# Shaping a minibinder against a histidine kinase

The target sequence, from a signal transduction histidine kinase of Cyclobacterium qasimii: MHQGKIAVQSEEGVGTTVSLQLNKTLPKNGNGANSFDYAKSGVFDLENKNVLIVEDNALNQMVLKILIGNWKNSRFEIANNGQEAIDLLKAQPFDVVLMDLQMPVMDGYEATTAIRAGAAGTAMSKVPIIAVTADVTQKARFRVLEVGMDDYMTKPINKEELYNKIKKAIYLGNPEMPHK

The starting minibinder, 76 residues long: GTTLTIKARLHNVQSKHIRLRVRAADENGNISLAAADFDAGDKKGKKEVDLEFTVTLEDLTGPIKQVRATPLQYDN

Here is the predicted structure of the unmutated complex.
């Protein structure tokens, strides 16, 4: 079967390695948004999950604080750069990280690489990370997955998209809370 | 959504329950996130566990170019 070239990469967990083989896939007919739409209920509830916001710009921080702070049972902390993010991840657990890619000192790519390598400890080395950035280039998008981020979102931030991506990342990334 | 069938070989499995968090990127740079859950059974210290699974990938607009999988293990 000829699916074109697909680069397959696996990440090591602590003591576990994954080798992948892909079978042929076909795109489905464009009939369905089959994604979960957590925002459809109109009730935005984080269920006491913890969000780490990594953003160096005070105005952008405020926008995110207001958006997420209006959600029920929301908890979040703010890091001003990649190094602060690593320090916070060492100090307490988080369920998802919103990572701005373009920051001084330590950018979002550098911070993610360090986190995946264990700079914030083993417990947070696999934390879900959502890139949030104004950079819409294809180069930036490919780099996001390459360094180990889990999702990508562009500014300006859409509230419903933000909620849906956060909820999905938390749901899929919680290894200690099995789902049916 | 795009359906992808994956064969995975896990090495050094230490837990009964495994989640494979799958990330896929298409040629346009769109990223899709999915997961599959598995019960590795009562096999302690098995060096290799073979899994085959299907995930549905949303928000892709072109051929898949890159797939990454992260194993998450849990017992408790």
């Amino acid at each position: 079967m000829h699916q074109g070239k697909i680069a397959v990469q696996s990440e090591e967990g602590v003591g576990t390695t994954v080798s992948l083989q892909l079978n042929k896939t076909l795109p489905k007919n464009g009939n369905g948004a089959n994604s979960f739409d957590y925002a459809k209920s109109g009730v935005f509830d984080l269920e006491n999950k913890n969000v780490l916001i990594v953003e160096d710009n005070a105005l952008n921080q405020m926008v995110l604080k207001i958006l997420i702070g209006n959600w029920k049972n929301s908890r979040f902390e703010i890091a001003n750069n990649g190094q602060e993010a690593i320090d916070l991840l060492k100090a307490q657990p988080f369920d998802v990280v919103l990572m701005d890619l373009q920051m001084p000192v330590m950018d979002g790519y550098e911070a993610t690489t360090a986190i995946r390598a264990g700079a914030a400890g083993t417990a947070m080395s696999k934390v879900p990370i959502i890139a949030v950035t104004a950079d819409v280039t294809q180069k930036a998008r490919f780099r996001v997955l390459e360094v180990g981020m889990d999702d990508y979102m562009t500014k300006p931030i859409n509230k419903e998209e933000l909620y849906n991506k956060i909820k999905k990342a938390i749901y899929l990334g919680n290894p200690e809370m099995p789902h049916k | 959504g795009t359906t992808l069938t994956i064969k995975a070989r896990l090495h050094n499995v230490q837990s009964k329950h495994i989640r494979l968090r799958v990330r896929a990127a298409d040629e346009n740079g769109n990223i899709s996130l999915a997961a599959a859950d598995f019960d590795a059974g009562d096999k302690k210290g098995k060096k290799e566990v073979d899994l085959e699974f299907t995930v549905t990938l949303e928000d892709l607009t072109g051929p898949i170019k890159q797939v990454r999988a992260t194993p998450l293990q849990y017992d408790n």

The site has two parts. Binder strands 1 and 5 pair with target strands near the N-terminus, while binder strands 2 and 3 face the helices and loops around target Leu145, Asp150 and Leu172. Each round mutates the working design, the best binder so far. All structures and outcomes here are computed estimates, and none has been measured.

## 1. Ala25Val

Problem: Would you expect Ala25Val to help this binder engage the target?

Solution: Yes, it is predicted to help. On strand 2, alanine only grazes target Leu145, whereas valine rests against both Phe142 and Leu145. Its extra methyl groups probably cover more of this hydrophobic helix face. Val25 joins the working design.

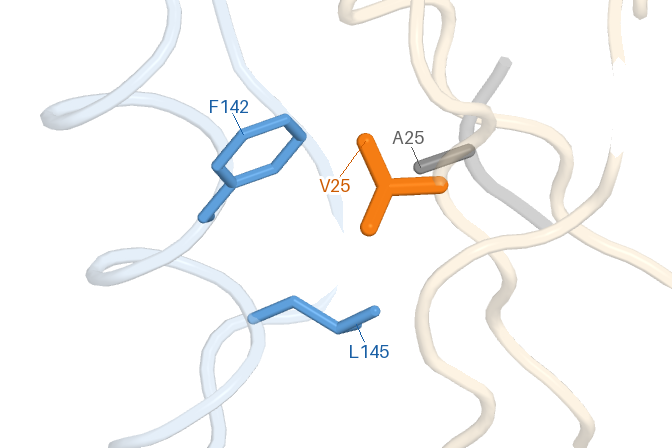
Ala25Val beside target Phe142 and Leu145, with the old side chain gray, the new one orange and target residues blue. In every panel, a dashed line is a polar contact in that particular model; the text counts only contacts that most of the models share.

## 2. Leu4His and Ala24Val

Problem: Do Leu4His and Ala24Val improve affinity for the target?

Solution: No, predicted affinity drops sharply. Leu4, on strand 1, had lain against target Leu22, and Ala24, on strand 2, had brushed Leu145. The variant cannot be placed reliably. Polar histidine may suit a leucine neighbour poorly, but either mutation could be responsible, and both are discarded.

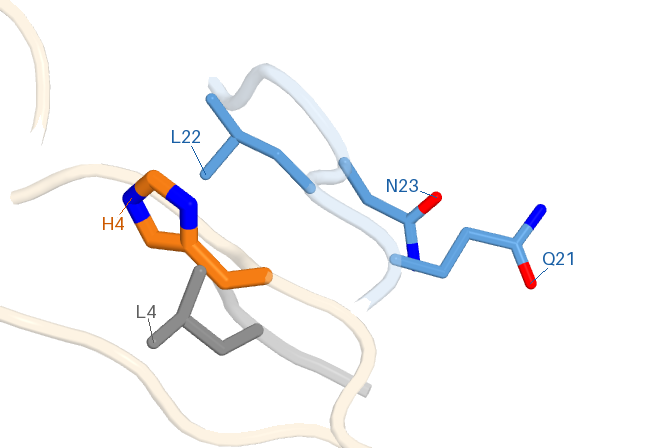
Leu4His, laid onto the earlier pose, near target Gln21, Leu22 and Asn23.

## 3. Ser15Ala and Gln66Leu

Problem: Are Ser15Ala and Gln66Leu expected to increase affinity?

Solution: Yes, an increase is expected. Loop residue 15 makes no lasting target contact in either form. On strand 5, Leu66 keeps glutamine's contacts with target Leu145 and Glu146 and adds Ala7 and Gln9. A nonpolar group bridging the target's helix and strand is a plausible cause, though not tested alone. Both mutations are kept.

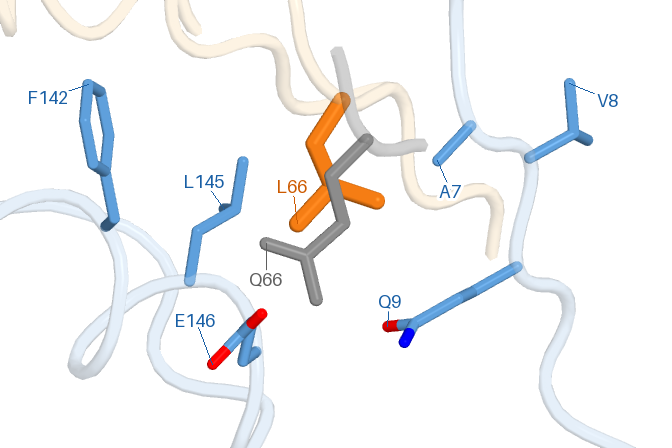
Gln66Leu among target Ala7, Gln9, Leu145 and Glu146.

## 4. Glu58Trp and Val67Ile

Problem: Are Glu58Trp and Val67Ile likely to strengthen binding?

Solution: No, they are probably neutral. Loop residue Glu58 skims target residues 33–35, while tryptophan settles against residues 31–33. On strand 5, Ile67 retains the backbone hydrogen bonds to target Ala7 and Gln9, trading side-chain contact with Ile6 for Val8. Contacts largely shift, and neither mutation is kept.

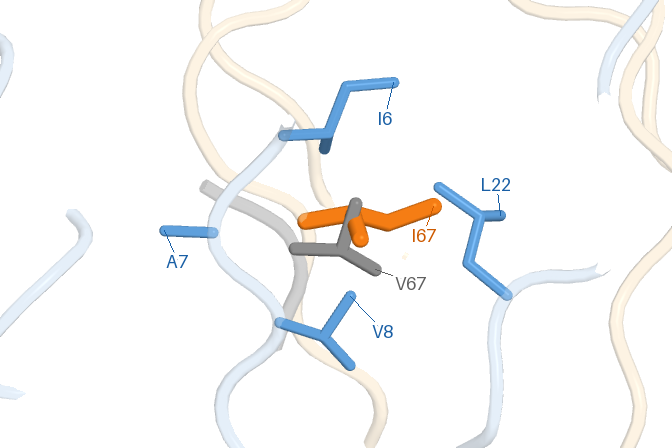
Val67Ile near target Ile6, Ala7, Val8 and Leu22.

## 5. Leu10Phe and Arg23Ser

Problem: Would Leu10Phe and Arg23Ser hurt how this binder sticks?

Solution: No, they are predicted to help greatly. On strand 1, Phe10 touches target Thr16 more lightly than leucine did. On strand 2, Arg23 had formed salt bridges with target Glu11 and Asp150, but sat near the positive Arg116. Serine loses those bridges and that repulsion, stays against Leu145 and Asp150, and hydrogen-bonds to the Asp150 backbone. A small, neutral residue may fit better here, although the credit cannot be divided. Both mutations carry forward.

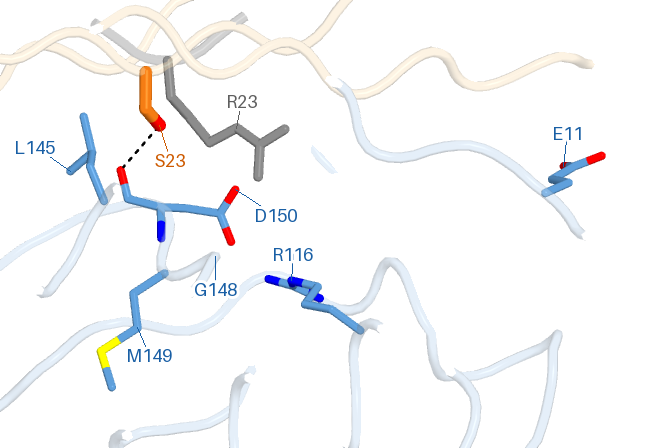
Arg23Ser near target Glu11, Arg116, Leu145 and Asp150.

## 6. Asn28Asp and Leu33Phe

Problem: If Asn28Asp and Leu33Phe were the only differences from the working design, would binding remain the same?

Solution: Yes, it is predicted to stay about the same. Loop residue 28 bonds to target Gln138 through its backbone, which either side chain allows. On strand 3, Phe33 keeps leucine's contacts with target Lys168, Ala169 and Leu172 and reaches Asp150 and Asp151. Those acidic neighbours may offer a hydrophobic ring little. Neither mutation is adopted.

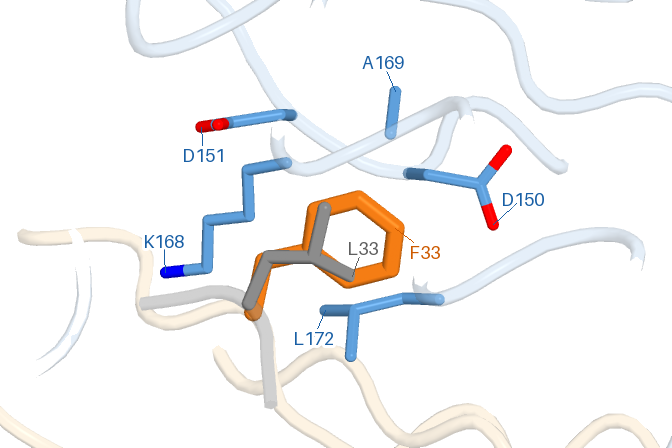
Leu33Phe among target Asp150, Asp151, Lys168, Ala169 and Leu172.

## 7. Lys7Arg and His11Glu

Problem: Would you expect Lys7Arg and His11Glu to help engagement?

Solution: No, predicted engagement seems unaffected. Lys7, on strand 1, hydrogen-bonds to target Ser19 and Gln21, while arginine merely brushes Ser19. Loop residue 11 still touches target Gly15 but loses its backbone bond there. The contacts do not explain why these losses are tolerated. The working design stands.

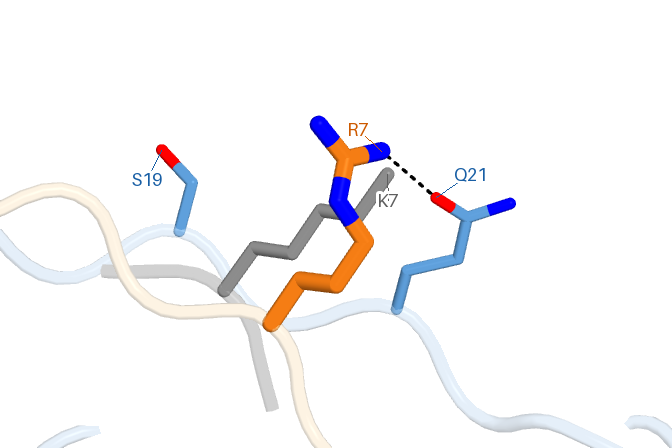
Lys7Arg beside target Ser19 and Gln21.

## 8. Arg19Phe and Arg21Asn

Problem: Can you tell whether Arg19Phe and Arg21Asn improve affinity?

Solution: Predicted affinity drops steeply, and no dependable binding arrangement emerges. Both positions lie on strand 2. Arg19 had bonded to the backbone of target Tyr171 and touched Pro175. Arg21, though also near target Arg116, had bonded to the Lys126 backbone and formed a salt bridge with Asp150. Neither replacement offers arginine's reach or charge, which may explain the loss. Both arginines stay.

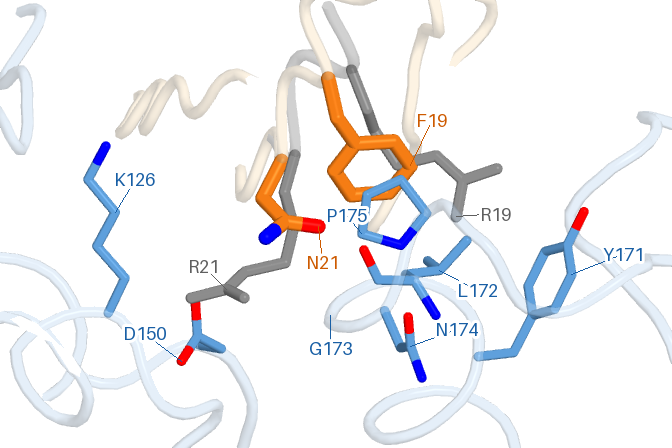
Arg19Phe and Arg21Asn, laid onto the earlier pose, near target Lys126, Asp150, Tyr171 and Pro175.

## 9. Leu33Asp and Ala69Leu

Problem: Are Leu33Asp and Ala69Leu expected to increase affinity?

Solution: No, a large decrease is expected. Asp33 keeps its backbone bond to target Lys168 and still touches Leu172, but no longer nestles against Lys168 and Ala169. On strand 5, Leu69 keeps its backbone pairing and adds target Ile6, Val8 and Val18. Charge on a hydrophobic patch could be costly, as could crowding between strands. Both mutations are dropped.

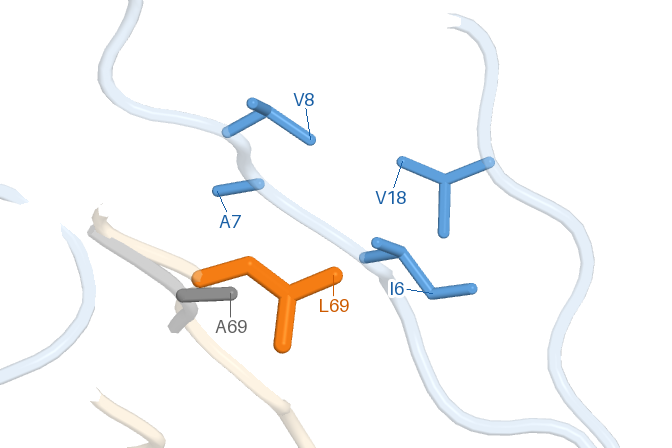
Ala69Leu near target Ile6, Ala7, Val8 and Val18.

## 10. Ser23Lys and Glu58Asp

Problem: Are Ser23Lys and Glu58Asp likely to strengthen binding?

Solution: No, they probably weaken it greatly. Residue 58 remains at the fringe, near target Ser35. Lys23 restores a salt bridge with target Asp150, but also returns positive charge to the vicinity of Arg116. Together with round 5, this suggests that long, positive side chains suit position 23 poorly, though neither round isolates it. Neither mutation is kept.

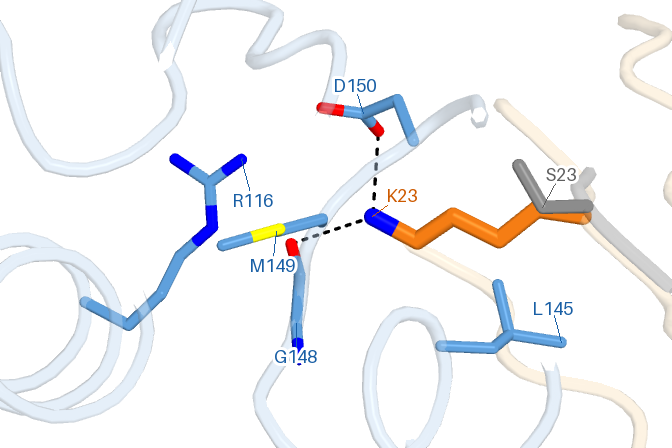
Ser23Lys near target Arg116, Leu145, Gly148 and Asp150.

## 11. Arg21Lys and Ile64Asp

Problem: Would Arg21Lys and Ile64Asp hurt how this binder sticks?

Solution: Yes, they are predicted to hurt badly, leaving the binder's placement uncertain. Lysine keeps the charge of Arg21 but lacks the branched tip that may bridge target Lys126 and Asp150. Loop residue Ile64 only grazed target Gly4 and Leu22, yet a charge there could disturb the binder's own fold. The cause is unresolved, and both are set aside.

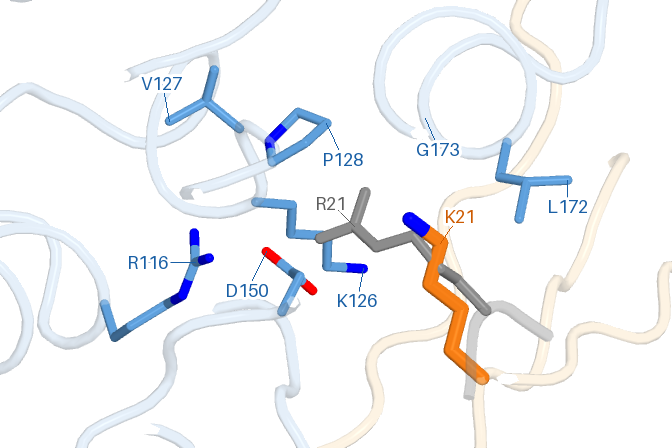
Arg21Lys, laid onto the earlier pose, near target Arg116, Lys126, Pro128, Asp150 and Leu172.

## 12. Val25Phe and Pro71Phe

Problem: With Val25Phe and Pro71Phe as the only differences, would binding remain the same?

Solution: No, it is predicted to decrease greatly. Phe25 keeps target Phe142 but leaves Leu145 for Gln138 and Arg141, perhaps being too large for valine's niche. On strand 5, Phe71 keeps the backbone bond to target Lys126 and adds contact with Val8 and a backbone bond to Gln9, but gives up proline's rigidity. Either could be the cause, and neither is retained.

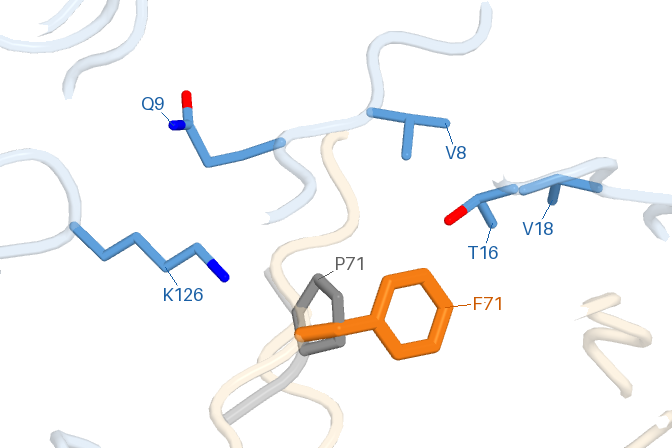
Pro71Phe near target Val8, Gln9 and Lys126.

## 13. Arg9Asn

Problem: Would you expect Arg9Asn to help this binder engage the target?

Solution: No, the prediction is essentially unchanged. On strand 1, both residues pair with target Thr17 backbone to backbone, so the side chain probably matters little. Arg9 remains.

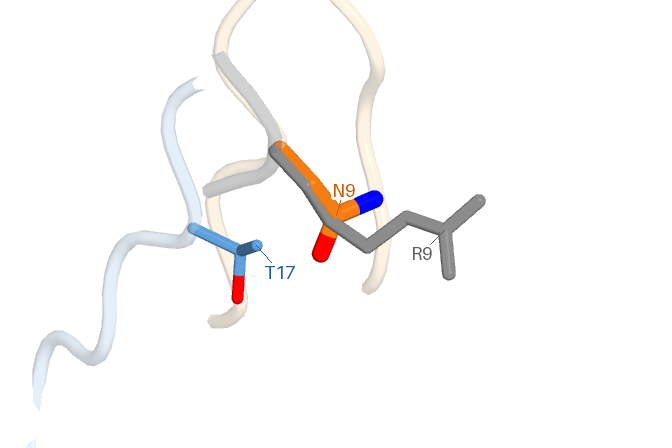
Arg9Asn beside target Thr17.

## 14. Arg19Trp and Pro71Gly

Problem: Do Arg19Trp and Pro71Gly improve affinity?

Solution: No, predicted affinity falls sharply. Trp19 still touches target Pro175, adds Leu172, and shifts its hydrogen bond from the Tyr171 backbone to that of Leu172. Gly71 keeps the bond to target Lys126 and gains one to Gln9. These contacts do not account for the loss, though losing arginine's charge or proline's stiffness might. Both mutations are discarded.

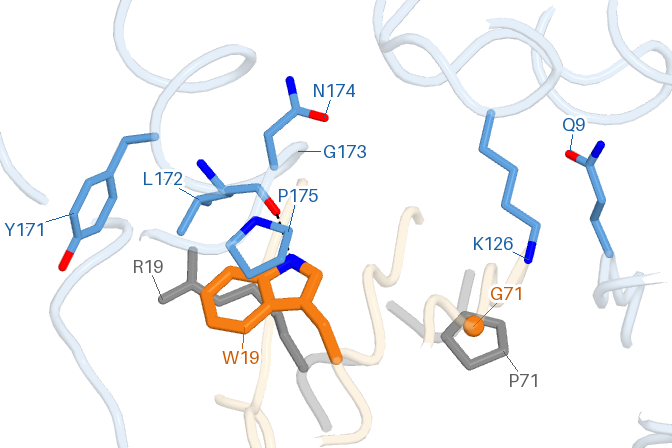
Arg19Trp and Pro71Gly near target Gln9, Lys126, Tyr171, Leu172 and Pro175.

## 15. Arg19Pro

Problem: Is Arg19Pro expected to increase affinity?

Solution: No, a large decrease is expected. The contacts with target Tyr171 and Pro175 disappear, and nothing lasting replaces them. Proline also lacks a backbone NH and may distort strand 2. This single mutation shows that position 19 matters in the predictions, and Arg19 stays.

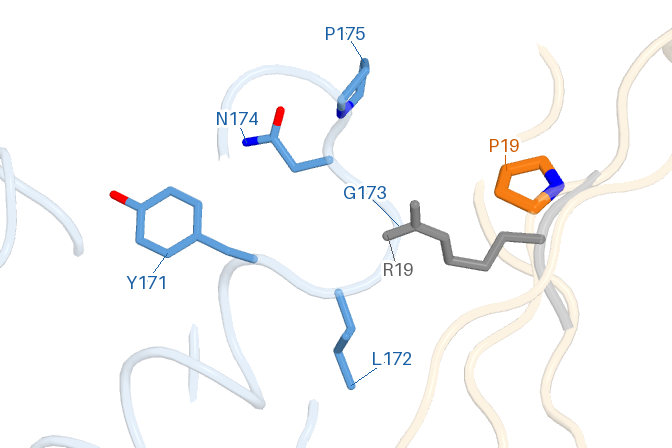
Arg19Pro near target Tyr171, Leu172 and Pro175.

## What this target wants from a binder

The best design comes from round 5 and carries Leu10Phe, Ser15Ala, Arg23Ser, Ala25Val and Gln66Leu. It is predicted to bind far better than the start.

Its sequence: GTTLTIKARFHNVQAKHIRLRVSAVDENGNISLAAADFDAGDKKGKKEVDLEFTVTLEDLTGPIKLVRATPLQYDN

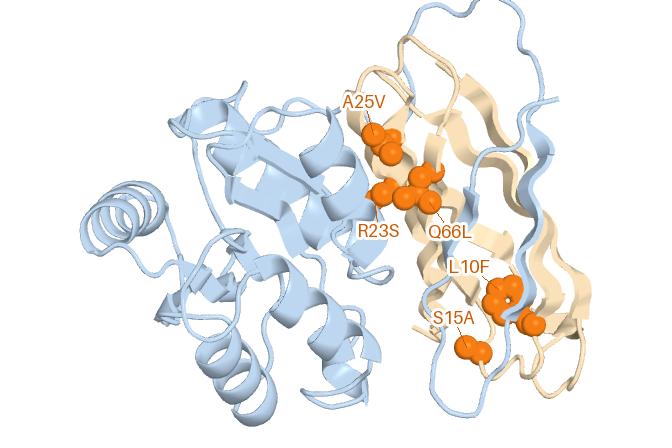
The final complex, with the target pale blue, the binder pale orange and the mutated side chains as orange spheres.

The predictions favor backbone pairing along binder strands 1 and 5, with some freedom of side chain at positions 7, 9 and 67. They favor moderate hydrophobic groups on the target's helices: Val25 against Phe142 and Leu145, Leu66 against Leu145, and leucine or phenylalanine at 33 against Ala169 and Leu172. On strand 2, they favor Arg19 reaching the target's Tyr171 backbone, Arg21 reaching Lys126 and Asp150, and a small, neutral residue at 23, near Arg116.

Proline at 19 is clearly disfavored. With less certainty, since these mutations came in pairs, the predictions also argue against positive charge at 23, aspartate at 33 or 64, extra bulk at 24, 25 or 69, and replacing Leu4, Arg21 or Pro71. Added contacts and salt bridges do not by themselves bring stronger predicted binding.